# A nanobody against a stress-response A/B barrel protein

The target was a stress-response A/B barrel domain-containing protein from Agaricomycetes.

Target sequence: MSTTSADPAISRFLGFKFKEGTTDEQKANAVKGLFKLYEDLARYVNQGPVGGKSLAQGPSRRFDYMFTVEFKNAAARDAFSASPEHEGGKTRLAPIVEDVLAYDYVKEEYGF

Starting nanobody, numbered sequentially along the chain: EVQLVESGGGLVQAGGSLRLSCVASGITLSNNTLAWYRQPPGNERDWVATIAKDELFYADSVKGRFTVSRDNAKNTLYLQMNSLEPEDTATYYCWDQNDKIWGQGTLVTVSS

In silico complex, binder last:
Amino acid sequence: MSTTSADPAISRFLGFKFKEGTTDEQKANAVKGLFKLYEDLARYVNQGPVGGKSLAQGPSRRFDYMFTVEFKNAAARDAFSASPEHEGGKTRLAPIVEDVLAYDYVKEEYGF
Amino acid sequence: EVQLVESGGGLVQAGGSLRLSCVASGITLSNNTLAWYRQPPGNERDWVATIAKDELFYADSVKGRFTVSRDNAKNTLYLQMNSLEPEDTATYYCWDQNDKIWGQGTLVTVSS
Repeated sequence: MSTTSADPAISRFLGFKFKEGTTDEQKANAVKGLFKLYEDLARYVNQGPVGGKSLAQGPSRRFDYMFTVEFKNAAARDAFSASPEHEGGKTRLAPIVEDVLAYDYVKEEYGF
Repeated sequence: EVQLVESGGGLVQAGGSLRLSCVASGITLSNNTLAWYRQPPGNERDWVATIAKDELFYADSVKGRFTVSRDNAKNTLYLQMNSLEPEDTATYYCWDQNDKIWGQGTLVTVSS
């Protein structure tokens, strides 16, 4: 049986798909901006972003870059997402981003 | 109309105290993630404190001196500022992260 704290840290799996025609320089700058955003909001974050360019191939829906992040707890995750800094980040990325994947979860220990 | 109105700013000597208020109208602040930011003269806006559900977050520069709180009955966010320093001189703004609105600001001047 898994054990969790009363106010557990929140993990996030994050993926970005860039619009067709986005240059390698634009993608690199977007990734730099993501890291800067998490630096600016480090008050809410335990770890990350950790990740990189996707190795995925084939015809399925595919994200170009993928990262993991850990927030201090649900309140910190919510404060991060609603911050003025985060809104600025979304506005800067909107012109070149086609899709964003963000799934949040609590890490569980399965004991096996 | 949705508004946030800050008050309680003024001129105070170093070592003194002030309590800032941010009163909301047209929205309810209960359960919202709320924050105080400040903008020193000629500088960018800096984060000061956040209240998110049961969690309080403070910038290192104000930790131990400032306290953020909320009175749901009065629909008001507070910032109690103690042991004020000249470096705390700034216009203080409240931010409602859930509704993404700013107040008008209240000026705090701390003289030596």

Every structure and binding outcome here was computed, and none was measured.

## CDR1 and the adjacent part of CDR2

T33V replaced a CDR1 threonine that rested on Ala79 in a target helix. Introduced into the binder, it improved the predicted affinity. Val33 touched the target's Asp78, Ala79 and Ala82, so exchanging a hydroxyl for a methyl probably suited this alanine-rich surface. The candidate became the parent, the design on which further edits were made.

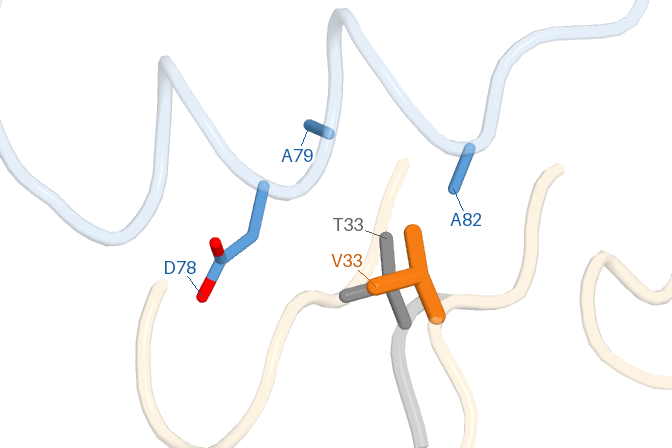
T33V beside target Asp78, Ala79 and Ala82, with the old side chain gray, the new one orange and target residues blue. The close-ups each come from a single predicted structure, whose polar contacts are dashed; the text follows the consensus of the predictions, so the two can differ.

V33D put a carboxylate in place of the valine touching those three residues. The model said it greatly weakened the interface. No reliable bound arrangement emerged, plausibly because the acid would sit against alanines and beside the target's negative Asp78. Val33 stayed.

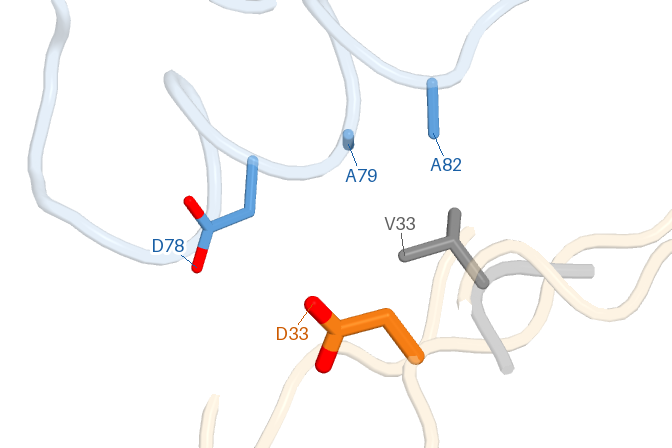
V33D with target Asp78, Ala79 and Ala82.

V33I+A52P enlarged the same valine and changed CDR2's Ala52, which lay against the target's Ala75. Against the parent, predicted binding was much weaker, and the pair was dropped. Ile33 touched only Asp78, and although Pro52 kept Ala75, the binder's Glu55 lost it. Extra bulk or a stiffer loop could have disturbed the fit, but the two edits could not be separated.

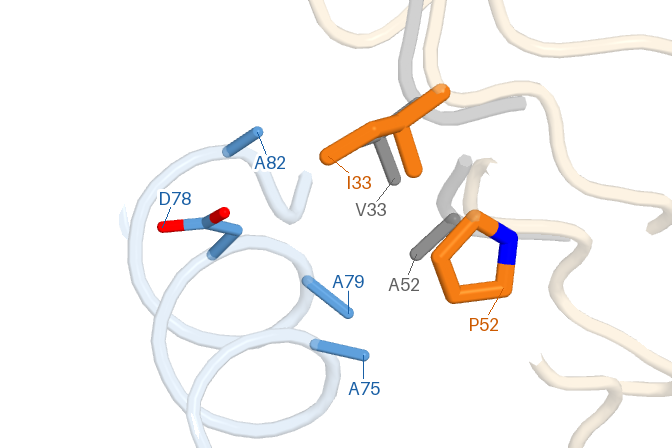
V33I+A52P with target Ala75, Asp78, Ala79 and Ala82.

## CDR2 positions 55 and 57

E55Q neutralized a binder glutamate that hydrogen-bonded to the target's Asn73, touched Ala75 and lay near the similarly charged Asp7. The candidate was predicted to be on par with the parent. Gln55 kept both contacts without the charge pairing, suggesting that any repulsion had cost little. Glu55 was retained.

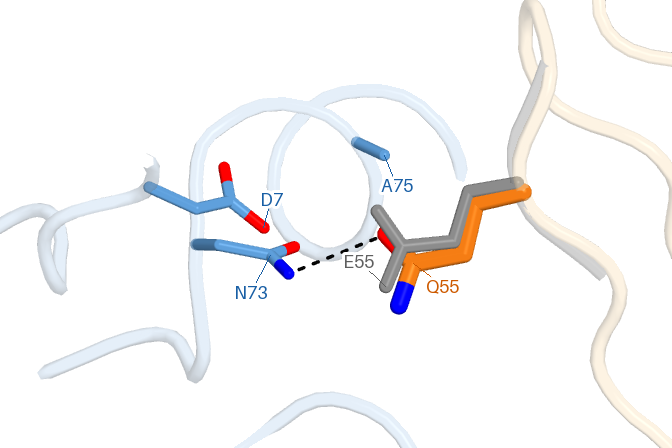
E55Q with target Asp7, Asn73 and Ala75.

E55A+F57M shortened that glutamate and replaced the binder's Phe57, whose ring lay against the target's Tyr44, Ala75 and Ala76. Together they severely compromised the predicted affinity and were discarded. Ala55 lost the hydrogen bond and only grazed Ala75, while Met57 touched Tyr44 and Ala79. Either the missing bond or the missing ring could have been responsible.

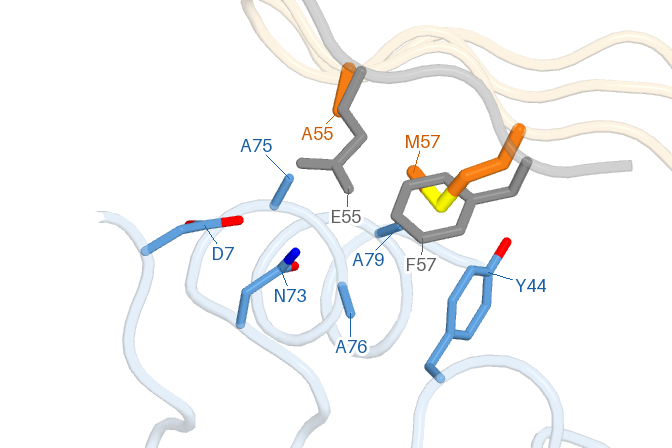
E55A+F57M with target Asp7, Tyr44, Asn73, Ala75, Ala76 and Ala79.

E55G+F57Y removed the side chain that reached Asn73 and added a hydroxyl to the ring against Tyr44. The model indicated a far weaker interface and could not place the binder with confidence. Glycine may have loosened the loop, or the hydroxyl may have fitted poorly. Neither edit was kept.

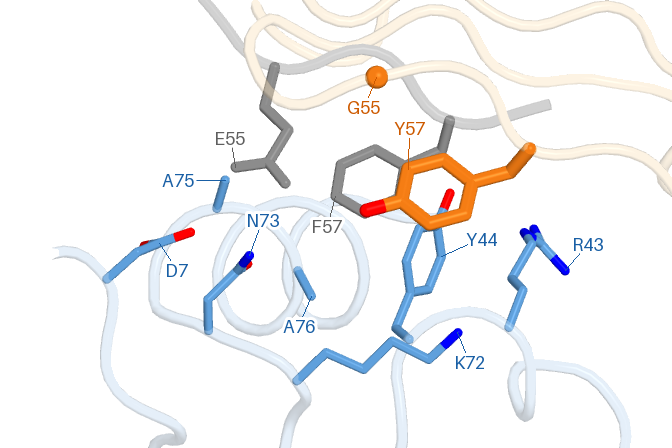
E55G+F57Y with target residues including Asp7, Tyr44, Asn73, Ala75 and Ala76.

F57I exchanged the ring on Tyr44, Ala75 and Ala76 for a branched aliphatic group. Relative to the parent, computed binding was much weaker, and no dependable complex was found. Hydrophobicity alone seemed insufficient, perhaps because this patch needed a flat face. Phe57 stayed.

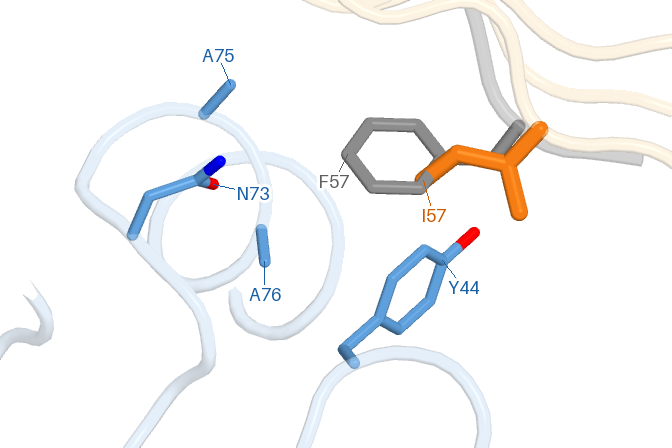
F57I with target Tyr44, Asn73, Ala75 and Ala76.

F57K replaced the same ring with a flexible, positive side chain. The candidate was predicted to be a far poorer binder and was set aside. Its placement was also uncertain. Lysine probably covered the tyrosine and alanines badly and brought charge near the target's Arg43.

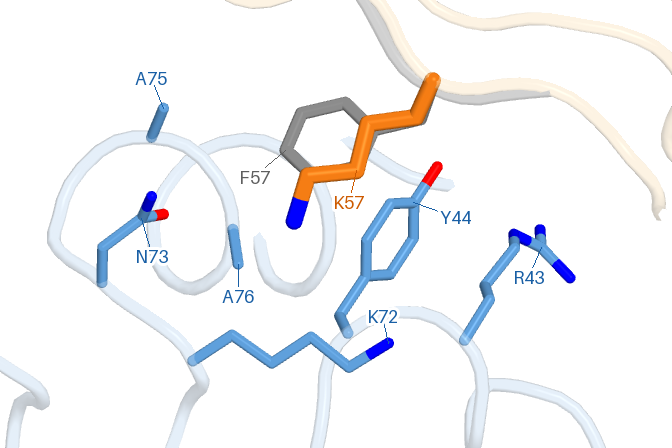
F57K laid onto the parent's pose, with target residues including Arg43, Tyr44, Ala75 and Ala76.

## Across the three binding loops

N32P+K53N changed Asn32 in CDR1 and Lys53 in CDR2. Neither held a consistent target contact in the parent, although Lys53 had formed a salt bridge with the target's Asp78 in the starting design. The pair raised the predicted affinity and was carried forward. Asn53 hydrogen-bonded to Asp78, while Pro32 still made no lasting contact. The short amide may have been better placed than lysine, and proline may have stiffened CDR1, but neither was tried alone.

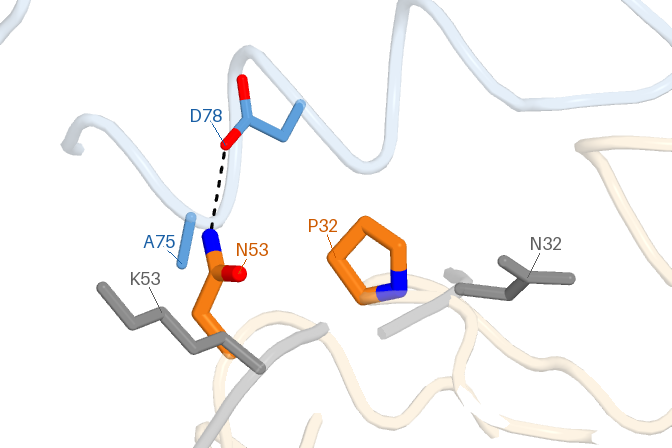
N32P+K53N with target Ala75 and Asp78.

K100R replaced a CDR3 lysine that leaned on the target's Glu87. The model said it weakened the interface, so Lys100 remained. Arg100 kept that contact and formed a salt bridge with Glu87, but also came close to the target's positive Lys90. Repulsion may have offset the bridge, though the contacts did not settle this.

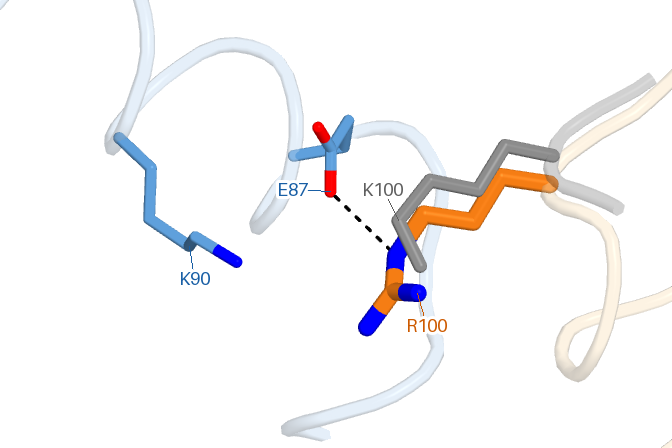
K100R with target Glu87 and Lys90.

V33E placed a longer acid where the binder's valine met Asp78, Ala79 and Ala82. Compared with the parent, predicted binding was far weaker. Glu33 held no stable contact, and the binder's Ala52 and Phe57 both lost the target's Ala75. As with aspartate, negative charge near Asp78 was a likely cause, and the edit was dropped.

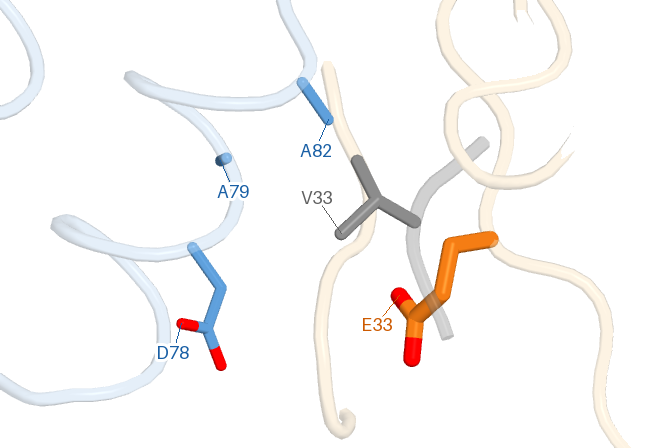
V33E with target Asp78, Ala79 and Ala82.

F57Y, this time alone, added a hydroxyl to the ring on Tyr44, Ala75 and Ala76. The candidate was expected to bind less well than the parent. Tyr57 kept Tyr44 and Ala76 and hydrogen-bonded to the Ala76 backbone, but lost Ala75. The new bond apparently did not repay the altered packing, and Phe57 stayed.

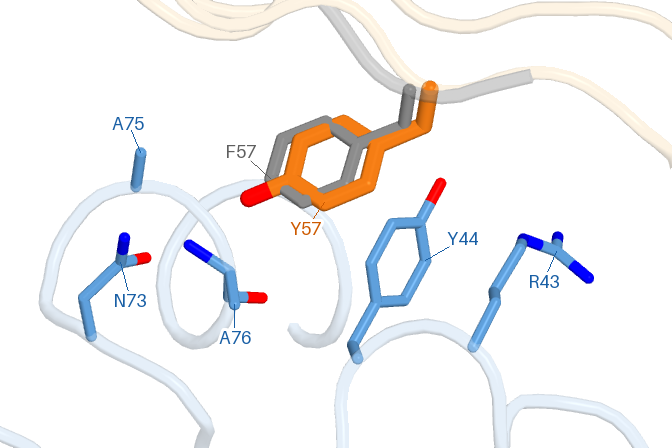
F57Y with target Arg43, Tyr44, Asn73, Ala75 and Ala76.

N53M replaced the binder amide that hydrogen-bonded to the target's Asp78. It sharply reduced the predicted affinity and left no trustworthy bound structure. Methionine could not donate that bond and presumably made a poor neighbor for a carboxylate. Asn53 was kept.

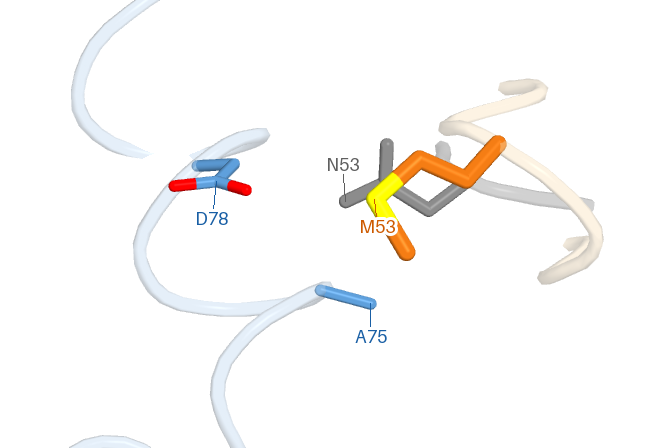
N53M laid onto the parent's pose, with target Ala75 and Asp78.

N53D turned the same Asp78-binding amide into an acid of nearly identical shape. The modelled interface was much weaker, and the edit was discarded. Asp53 sat near Asp78 without the hydrogen bond, so an attraction had probably become a repulsion.

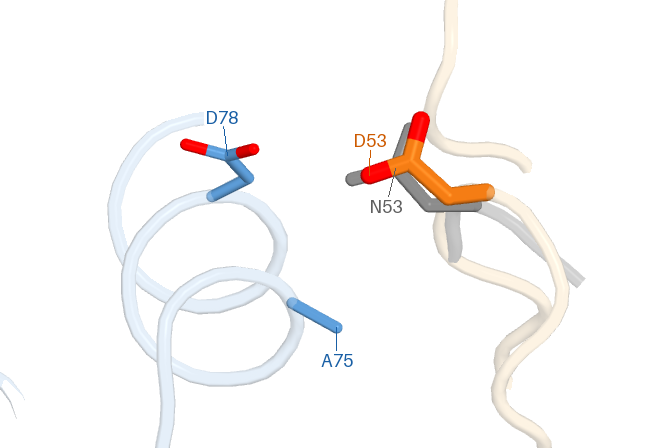
N53D with target Ala75 and Asp78.

Q97G removed a CDR3 side chain that rested on the target's Ala82. Against the parent, predicted binding was stronger. Gly97 only brushed Ala82, but the binder's Trp95 gained a contact with the target's Glu87. Removing the glutamine may have let the loop settle and brought the tryptophan closer. This candidate became the parent.

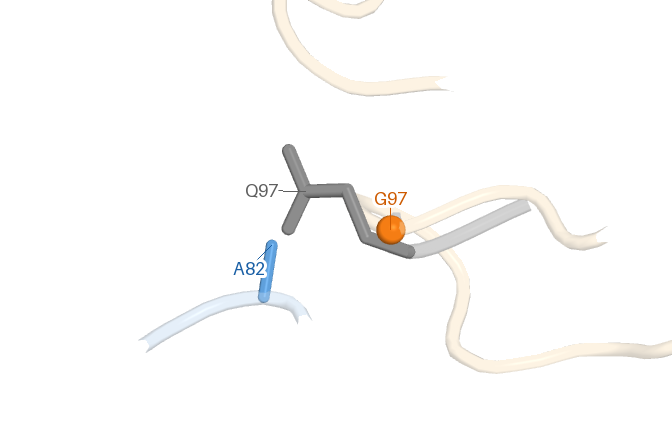
Q97G with target Ala82.

## CDR1 and CDR2 along the target helices

V33T restored the original threonine where valine touched Asp78, Ala79 and Ala82. The candidate was predicted to bind about as well as the parent, although Thr33 touched only Ala82. The contacts did not explain this tie, and valine's earlier advantage may have depended on the surrounding loops. Val33 was retained.

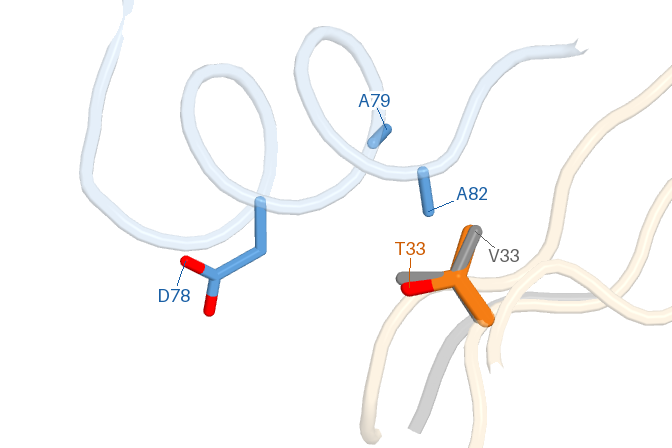
V33T with target Asp78, Ala79 and Ala82.

A52L enlarged the CDR2 alanine that lay against the target's Ala75. It greatly lowered the predicted affinity and was not kept. The binder shifted, with Leu52 on the target's Ala76 and Pro32 on Ala75. Val33 traded Asp78 and Ala82 for Tyr44 and Ala75, and the binder's Thr50 lost its hydrogen bond to Tyr44. Leucine was probably too large for the original fit.

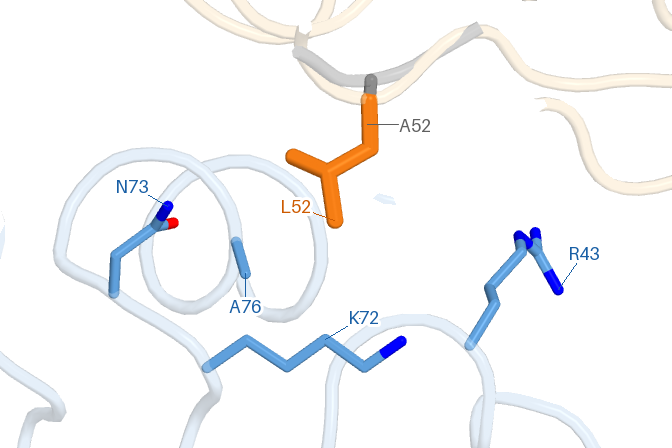
A52L, with the parent laid onto the new pose, beside target Arg43, Lys72, Asn73 and Ala76.

T50I replaced the CDR2 threonine that hydrogen-bonded to the target's Tyr44. The model said it weakened the interface. Ile50 still touched Tyr44, but nonpolar contact apparently could not substitute for the hydroxyl's bond. Thr50 stayed.

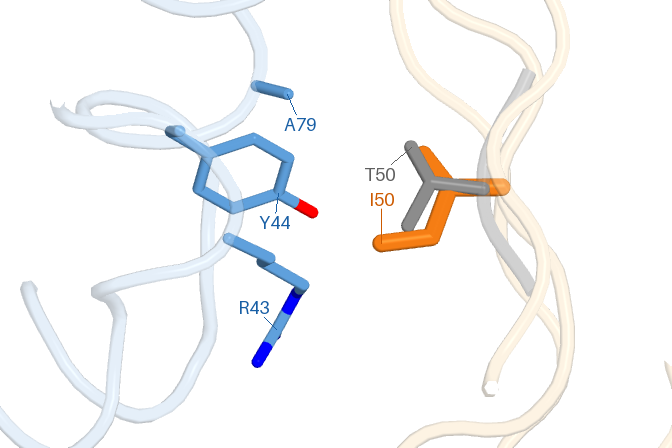
T50I with target Arg43, Tyr44 and Ala79.

## What this target wants

The best design carried N32P+T33V+K53N+Q97G. It was predicted to bind far better than the starting nanobody, with a confidently modelled interface.

Final sequence: EVQLVESGGGLVQAGGSLRLSCVASGITLSNPVLAWYRQPPGNERDWVATIANDELFYADSVKGRFTVSRDNAKNTLYLQMNSLEPEDTATYYCWDGNDKIWGQGTLVTVSS

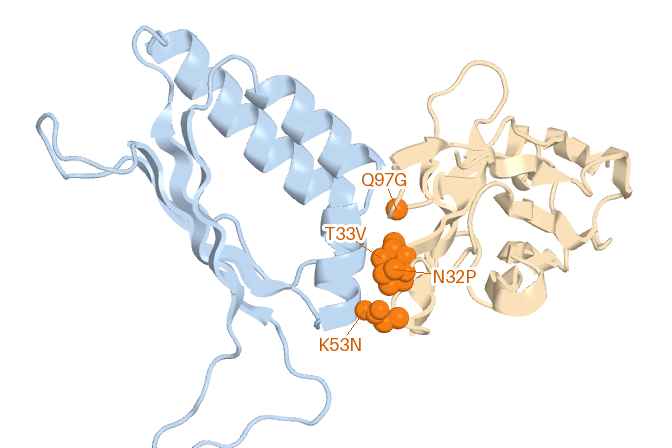
The final complex, with the target pale blue, the binder pale orange and side chains that differ from the start as orange spheres.

Along the target helix from Ala75 to Ala82, the predictions favored a close fit by uncharged side chains. At binder position 33 that meant valine, with threonine equivalent in the final design. They also favored a small alanine at 52 and phenylalanine at 57, whose ring bridged this helix and the target's Tyr44.

The preferred polar contacts were binder Thr50 to target Tyr44, Asn53 to Asp78, and glutamate or glutamine at 55 to Asn73. Asn53 arrived together with Pro32, so their shares of the gain remained unknown.

In CDR3, the predictions favored glycine over glutamine at 97 and lysine over arginine at 100, where Lys100 finally formed a salt bridge with the target's Glu87. The binder's Trp95 hydrogen-bonded to the target's Ala82 backbone and touched Ser83, Pro84 and Glu87. From the framework, Tyr37 hydrogen-bonded to the target's Arg43 and Glu85, Trp47 lay on Arg43, and Tyr37 and Trp102 met Pro84. These four aromatics were never edited, so their importance was inferred only from contacts.

The predictions argued against acids at binder positions 33 and 53 near the target's Asp78, bulk at 52, nonpolar replacements for the hydrogen bonds at 50 and 53, and loss of the plain phenyl ring at 57.